# Reviewing a nanobody against a NifX-family protein

This site asked a binder to cover greasy side chains while also satisfying polar backbone groups and accommodating nearby charges. It lay where strand, helix and loops met on a predicted Fe-Mo cluster-binding protein of the NifX family from Neptunomonas.

Target sequence: MKIAVTSQNRKTVTEHAGACRKFWIFTVKDNQILTTQLLELPKEQSFRESDPHAEHPLDDIDVLITAGMGRGLPQRLKKKGIQALLTDISDPVEAVNQMLQVS

Starting nanobody (VHH): EVQLVESGGGLVQAGDSLRLSCTASGRIISINAMAWFRQAPGKEREFVSVILWVGGRTDYADSVRGRFSISADSAKNTVYLQMNSLKPEDTAVYYCAVILSLRRPKFSSENDYDHWGQGTQVTVSS

Predicted starting complex, target first:
């Protein structure tokens, strides 16, 4: 499972997922984070600026975690099989770990 | 503007099975978890089961573990509760509840849920 977390400042989960260009990408197996990688999009490939019908660098993720997004982005992601999840958790690793646990 | 509608309640005999469903509708940006609670006459509302929307992990109250099964259809924003081997003590109004955002909830605490359905009555006769 691949999880993207919006993190424009590279430190916290950030708002404005449509304008965001920096994402922490987590690969998860057996409820454990295997890898963590920073992905930086070109300006024209943010969700706001990119063509929703074209290939996108984030097309292979399963989940997007963010502190905020506009109404259009969840539907765009759903069409690509990507689940969107809003959070008030500020630490990207903690947000991923909380998503993986019931308690 | 988020609405939860439960269905599938009814009158059954001890040992029977029953399947509840709950559909979330309205202005929904994300779902973290959906859960079932129940309230028997004269008692406080108690946790029954929860399913995490991403990954599908589940948990159950001890009184229903092994008899009840929670599942979800995320495409339809719908959660189900399959109730097997029903007992008279399972008689209650069953409520659906949702947590919309990822945060650190106590899933068994009703105070952590954002929206609630109106409930569906389940009656198990001996």

All structures and binding effects described here were computed, and none was measured. Numbering is sequential along each chain, with no antibody scheme.

In the starting model, binder L102 in CDR3 rested against target I65, T87, A95, Q98 and M99 and paired its backbone with target L86. CDR1 lay against target M69, L85 and L86, while binder V54 in CDR2 covered target V63, Q83 and M99.

## 1. N32->P/W53->L/L102->S

With N32->P/W53->L/L102->S in place, the binder was predicted to hold the target far more loosely. No reliable pose emerged. Binder N32 and W53 had only grazed the target, so replacing the well-packed L102 with a small polar serine was the likeliest cause, although proline could also have distorted CDR1.

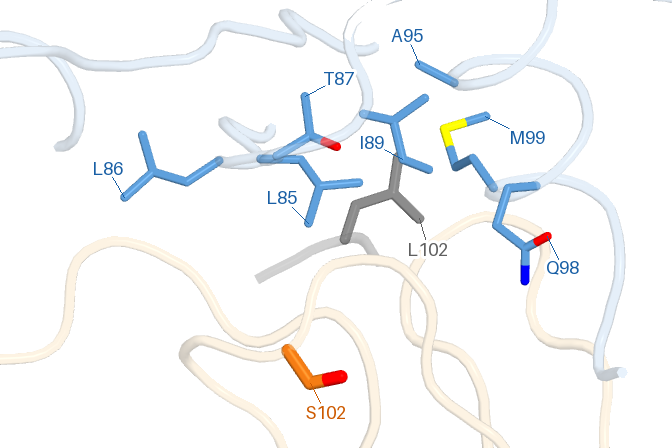
L102->S, overlaid on the earlier pose, with the old side chain gray, the new one orange and target L85, L86, T87, I89, A95, Q98 and M99 blue. Only one of the repeated predictions is pictured each time, with dashes for its possible hydrogen bonds; some don't hold up in repeat predictions, and the text doesn't count them.

## 2. S109->D

The S109->D mutant was expected to bind less strongly than the parent sequence. Binder S109 in CDR3 had no lasting target contact, and the mutant could not be placed confidently, so contacts did not explain the loss.

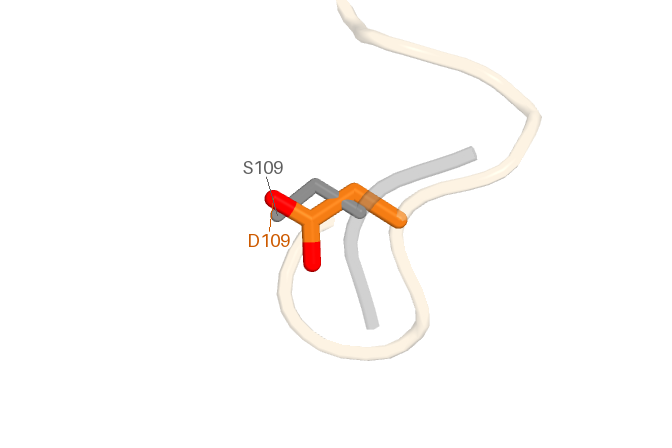
S109->D, with no target residue near enough to draw.

## 3. W53->M

W53->M gave a tighter predicted binder and joined the parent sequence. In CDR2, tryptophan had brushed target Q83, whereas methionine hydrogen-bonded to it through its own backbone. The slimmer, flexible side chain may have let the loop settle against the strand, although binder R57 stopped packing against target V102.

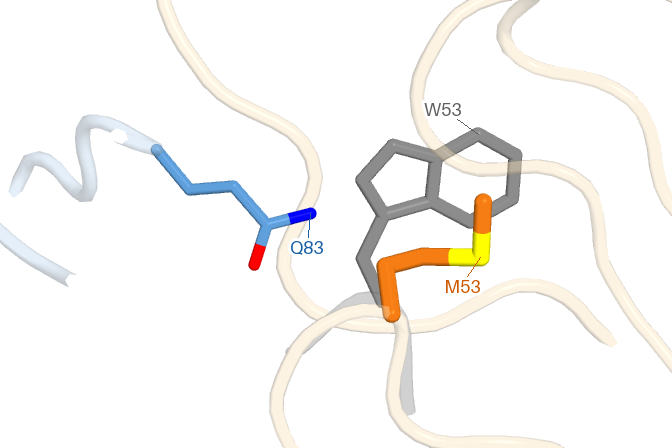
W53->M beside target Q83.

## 4. D59->R

Once D59->R was introduced, modelled binding stayed about the same, and the swap was not kept. Both side chains at this CDR2 position lay against target V102. With that uncharged partner, reversing the charge apparently mattered little.

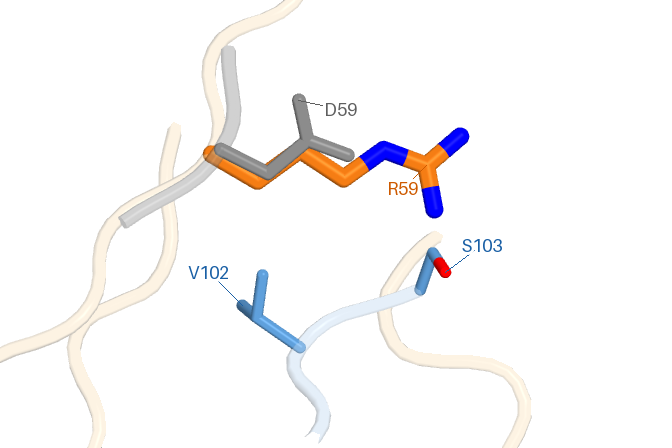
D59->R with target V102 and S103.

## 5. S30->G

The S30->G mutant was predicted to bind about as strongly, leaving the parent sequence unchanged. In CDR1, serine had leaned on target L85 and hydrogen-bonded to the backbone of target L86. Glycine only skimmed target A84 and L85, suggesting that the serine's contacts brought little net benefit.

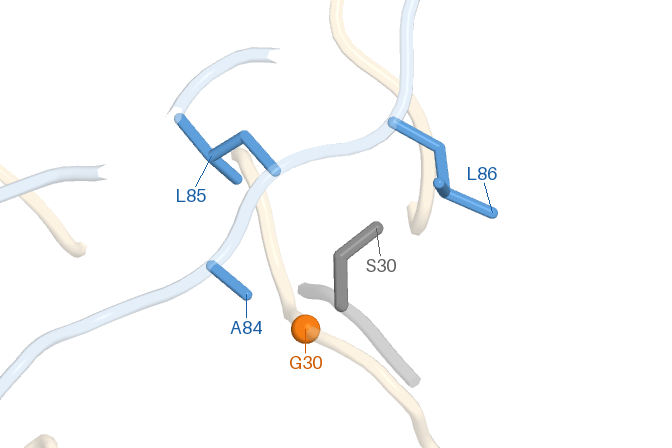
S30->G with target A84, L85 and L86.

## 6. S30->R/D59->F/F107->L

S30->R/D59->F/F107->L produced a far looser computed binder than the parent sequence. Binder S30 had sat against the target strand, and binder D59 and F107 against target V102, but the mutant had no dependable pose. Arginine might have crowded a spot that accepted serine or glycine, though the other swaps could not be excluded.

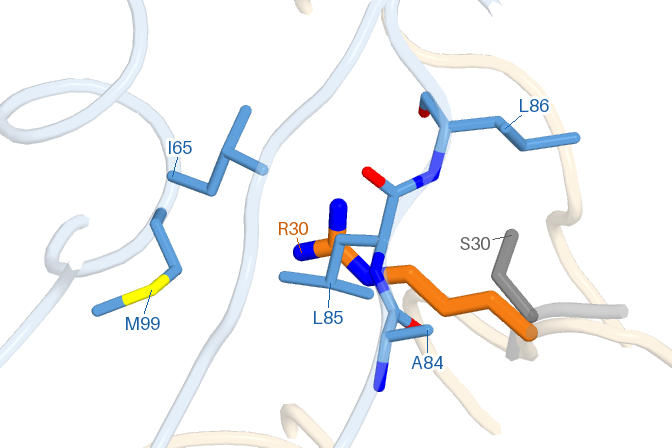
S30->R, overlaid on the earlier pose, with target I65, A84, L85, L86 and M99.

## 7. P105->V

With P105->V, the binder was modelled to grip more tightly, and the swap was carried forward. Proline in CDR3 had grazed target Q98, and valine merely grazed target S103. Binder R57 regained target V102, while binder R103 lost a backbone hydrogen bond to target Q98 and binder R104 lost its packing there. These contacts did not clearly explain the gain, though removing proline may have relaxed the loop.

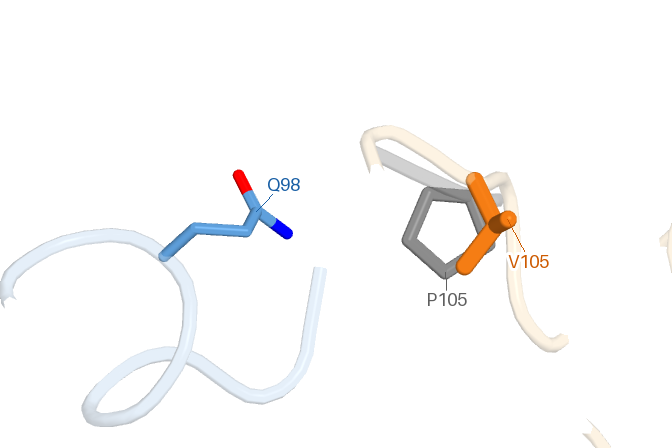
P105->V near target Q98.

## 8. I31->T/R57->K/D112->E

The I31->T/R57->K/D112->E mutant was expected to bind about as strongly and was set aside. Binder R57 had hydrogen-bonded to target N31 and the backbones of target M99 and L100, whereas lysine only rested against target N31 and V102. Binder position 31 stayed peripheral, position 112 stayed out of steady contact, and binder L52 gained target Q101. The arginine's hydrogen bonds seemed dispensable, unless other changes compensated.

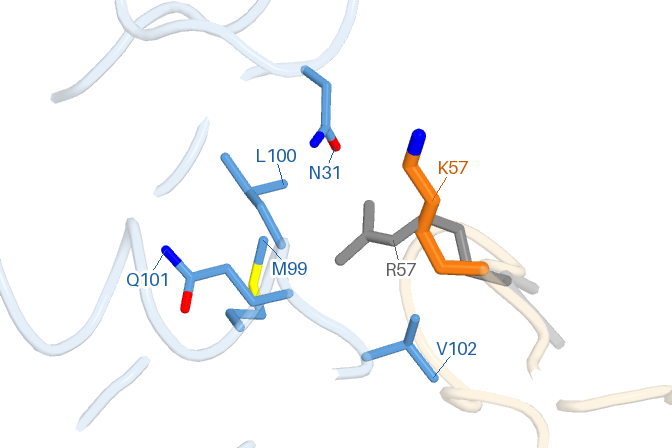
R57->K with target N31, M99, L100, Q101 and V102.

## 9. N32->W/T58->R/L102->A

N32->W/T58->R/L102->A yielded a far looser predicted binder than the parent sequence. Alanine kept the backbone hydrogen bonds and added one to target D88, but gave up leucine's packing against target I65, A95, Q98 and M99. Binder W32 gained contacts with target L85, Q98 and M99, and binder position 58 stayed marginal. Lost leucine packing was the plausible cause, but the swap was not isolated.

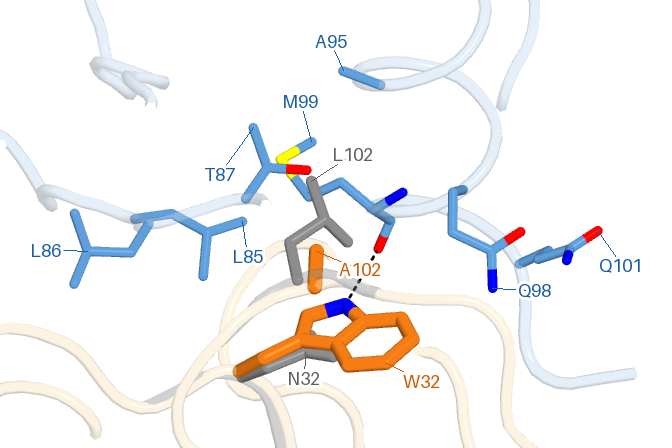
L102->A and N32->W with target L85, L86, T87, A95, Q98, M99 and Q101.

## 10. R27->I/S101->T/R103->E

Once R27->I/S101->T/R103->E was applied, predicted binding became far looser. Binder E103 brought a negative charge close to target D88, suggesting repulsion. Binder I27 removed a like-charge pairing with target R71 but also lost the packing there. Binder T101 settled against target L86, while CDR1 traded packing against target M69, P74 and L85 for hydrogen bonds to target A84. No single swap could be blamed.

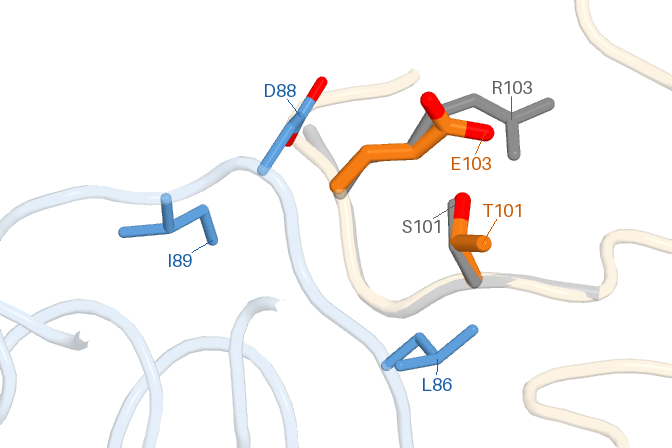
R103->E and S101->T with target L86, D88 and I89.

## 11. S109->D

On the updated parent sequence, the S109->D mutant was computed to bind about as strongly and was not retained. Neither residue made steady target contact. The earlier penalty may therefore have reflected the surrounding sequence or uncertainty in the prediction.

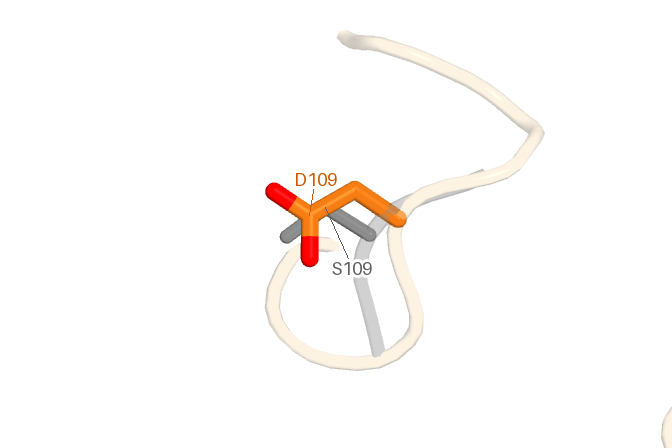
S109->D, with no target residue within drawing range.

## 12. I31->V

I31->V gave a binder predicted to be about as tight as the parent sequence, which stayed unchanged. Isoleucine had lightly touched target L85, and valine brushed target A84 and L85, so the missing carbon probably buried little surface. Binder R57 also lost its hydrogen bond to target L100 without evident cost.

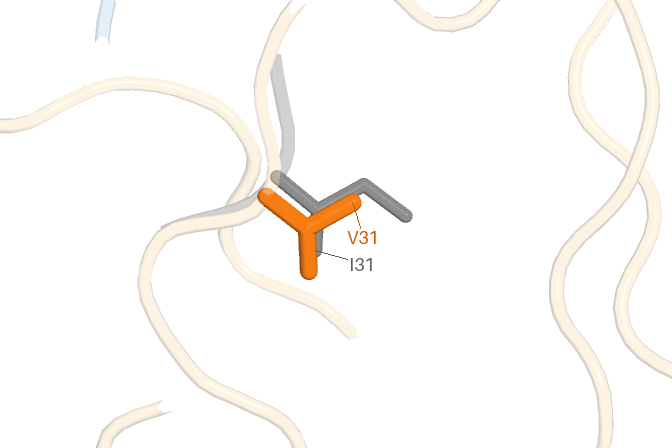
I31->V, with no target residue close enough to show.

## 13. R57->K

With R57->K alone, the binder was modelled to bind much as before, and arginine was retained. Lysine gave up the hydrogen bonds and only skimmed target N31, L100 and V102. Those bonds may have been worth little because water could satisfy the same groups.

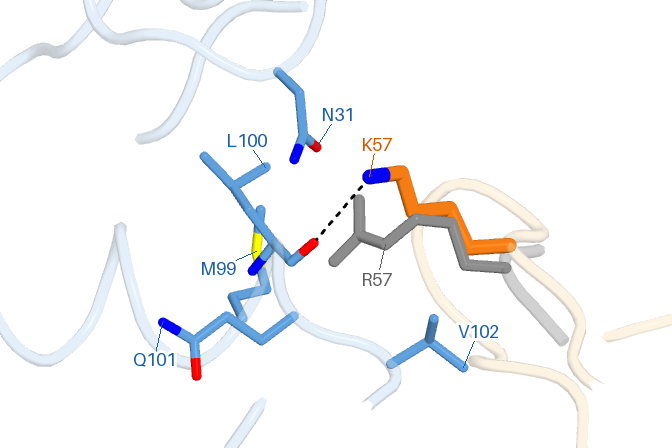
R57->K beside target N31, M99, L100, Q101 and V102.

## 14. N32->Y

The N32->Y mutant was predicted to bind more strongly and became the parent sequence. Asparagine in CDR1 had scarcely reached target L85, whereas tyrosine hydrogen-bonded to both the backbone and side chain of target Q98. Its ring probably supplied the reach to place a hydroxyl at the helix. Tryptophan had also reached this region, but its companion swaps obscured its own effect.

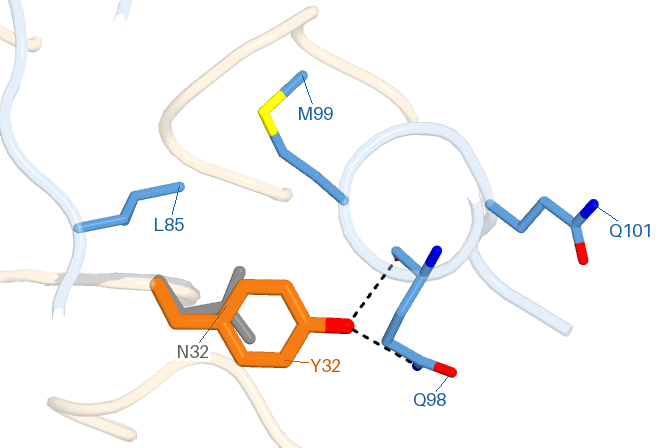
N32->Y with target L85, Q98, M99 and Q101.

## 15. I29->L/S101->L/R104->S

I29->L/S101->L/R104->S produced a tighter computed binder than the parent sequence, and all three swaps were kept. Binder L29 retained target L86 and exchanged target M69 and P74 for R71. Binder L101 lay against target L86 and D88, where serine had made only slight contact. Binder S104 gave up a salt bridge to target E94, and binder D59 and F107 came off target V102. Better nonpolar coverage of target L86 may have outweighed these losses, but the credit belonged to the set.

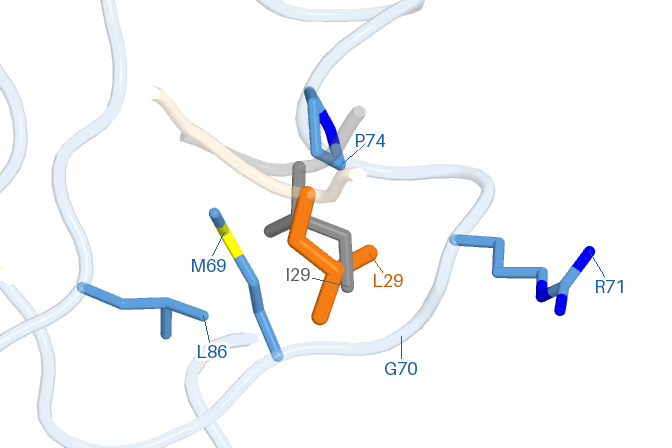
I29->L with target M69, G70, R71, P74 and L86.

## 16. R103->E

Once R103->E was made, the binder was predicted to hold more loosely, and the swap was dropped. The backbone hydrogen bond from this CDR3 position to target Q98 survived, but glutamate sat close to target D88. Repulsion between the carboxylates was the likely cause, and it may also have contributed in mutant 10.

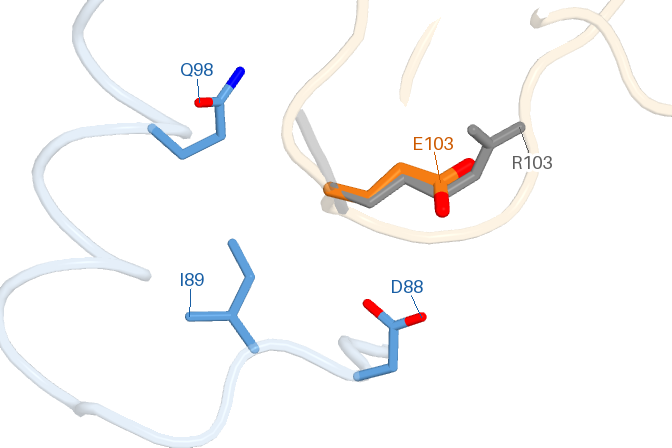
R103->E with target D88, I89 and Q98.

## The resulting design and what the predictions favored

The best design was mutant 15, carrying I29->L/N32->Y/W53->M/S101->L/R104->S/P105->V. It was predicted to bind far better than the starting nanobody, with a confidently modelled interface.

Final sequence: EVQLVESGGGLVQAGDSLRLSCTASGRILSIYAMAWFRQAPGKEREFVSVILMVGGRTDYADSVRGRFSISADSAKNTVYLQMNSLKPEDTAVYYCAVILLLRSVKFSSENDYDHWGQGTQVTVSS

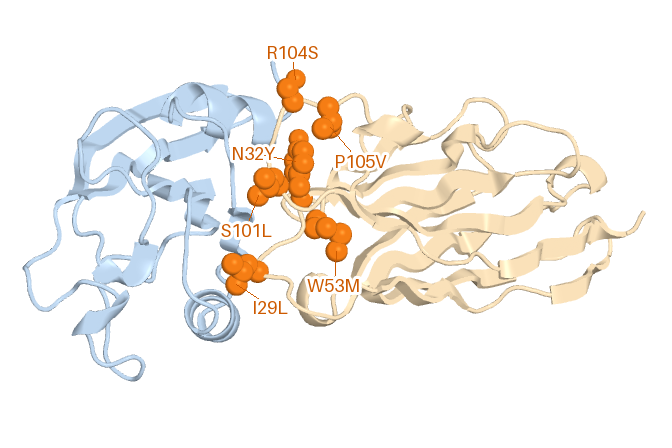
The whole final complex, with the target pale blue, the binder pale orange and side chains that differ from the start as orange spheres.

The predictions favored a binder that bridged the target's Q83 to L86 strand and the helix around Q98. Binder L102 appeared central, combining nonpolar packing with backbone pairing, and binder V54 covered the neighboring patch. Single swaps supported tyrosine at binder position 32 for reaching target Q98, methionine over tryptophan at 53, and valine over proline at 105. Leucines at binder positions 29 and 101, both against target L86, were favored as a set with serine at 104.

Binder positions 30, 31, 57 and 59 tolerated the single swaps tried. The predictions disfavored glutamate at binder position 103, beside target D88. Less certainly, because the evidence came from combined swaps, they also argued against shrinking binder L102 or placing a bulky residue at binder position 30.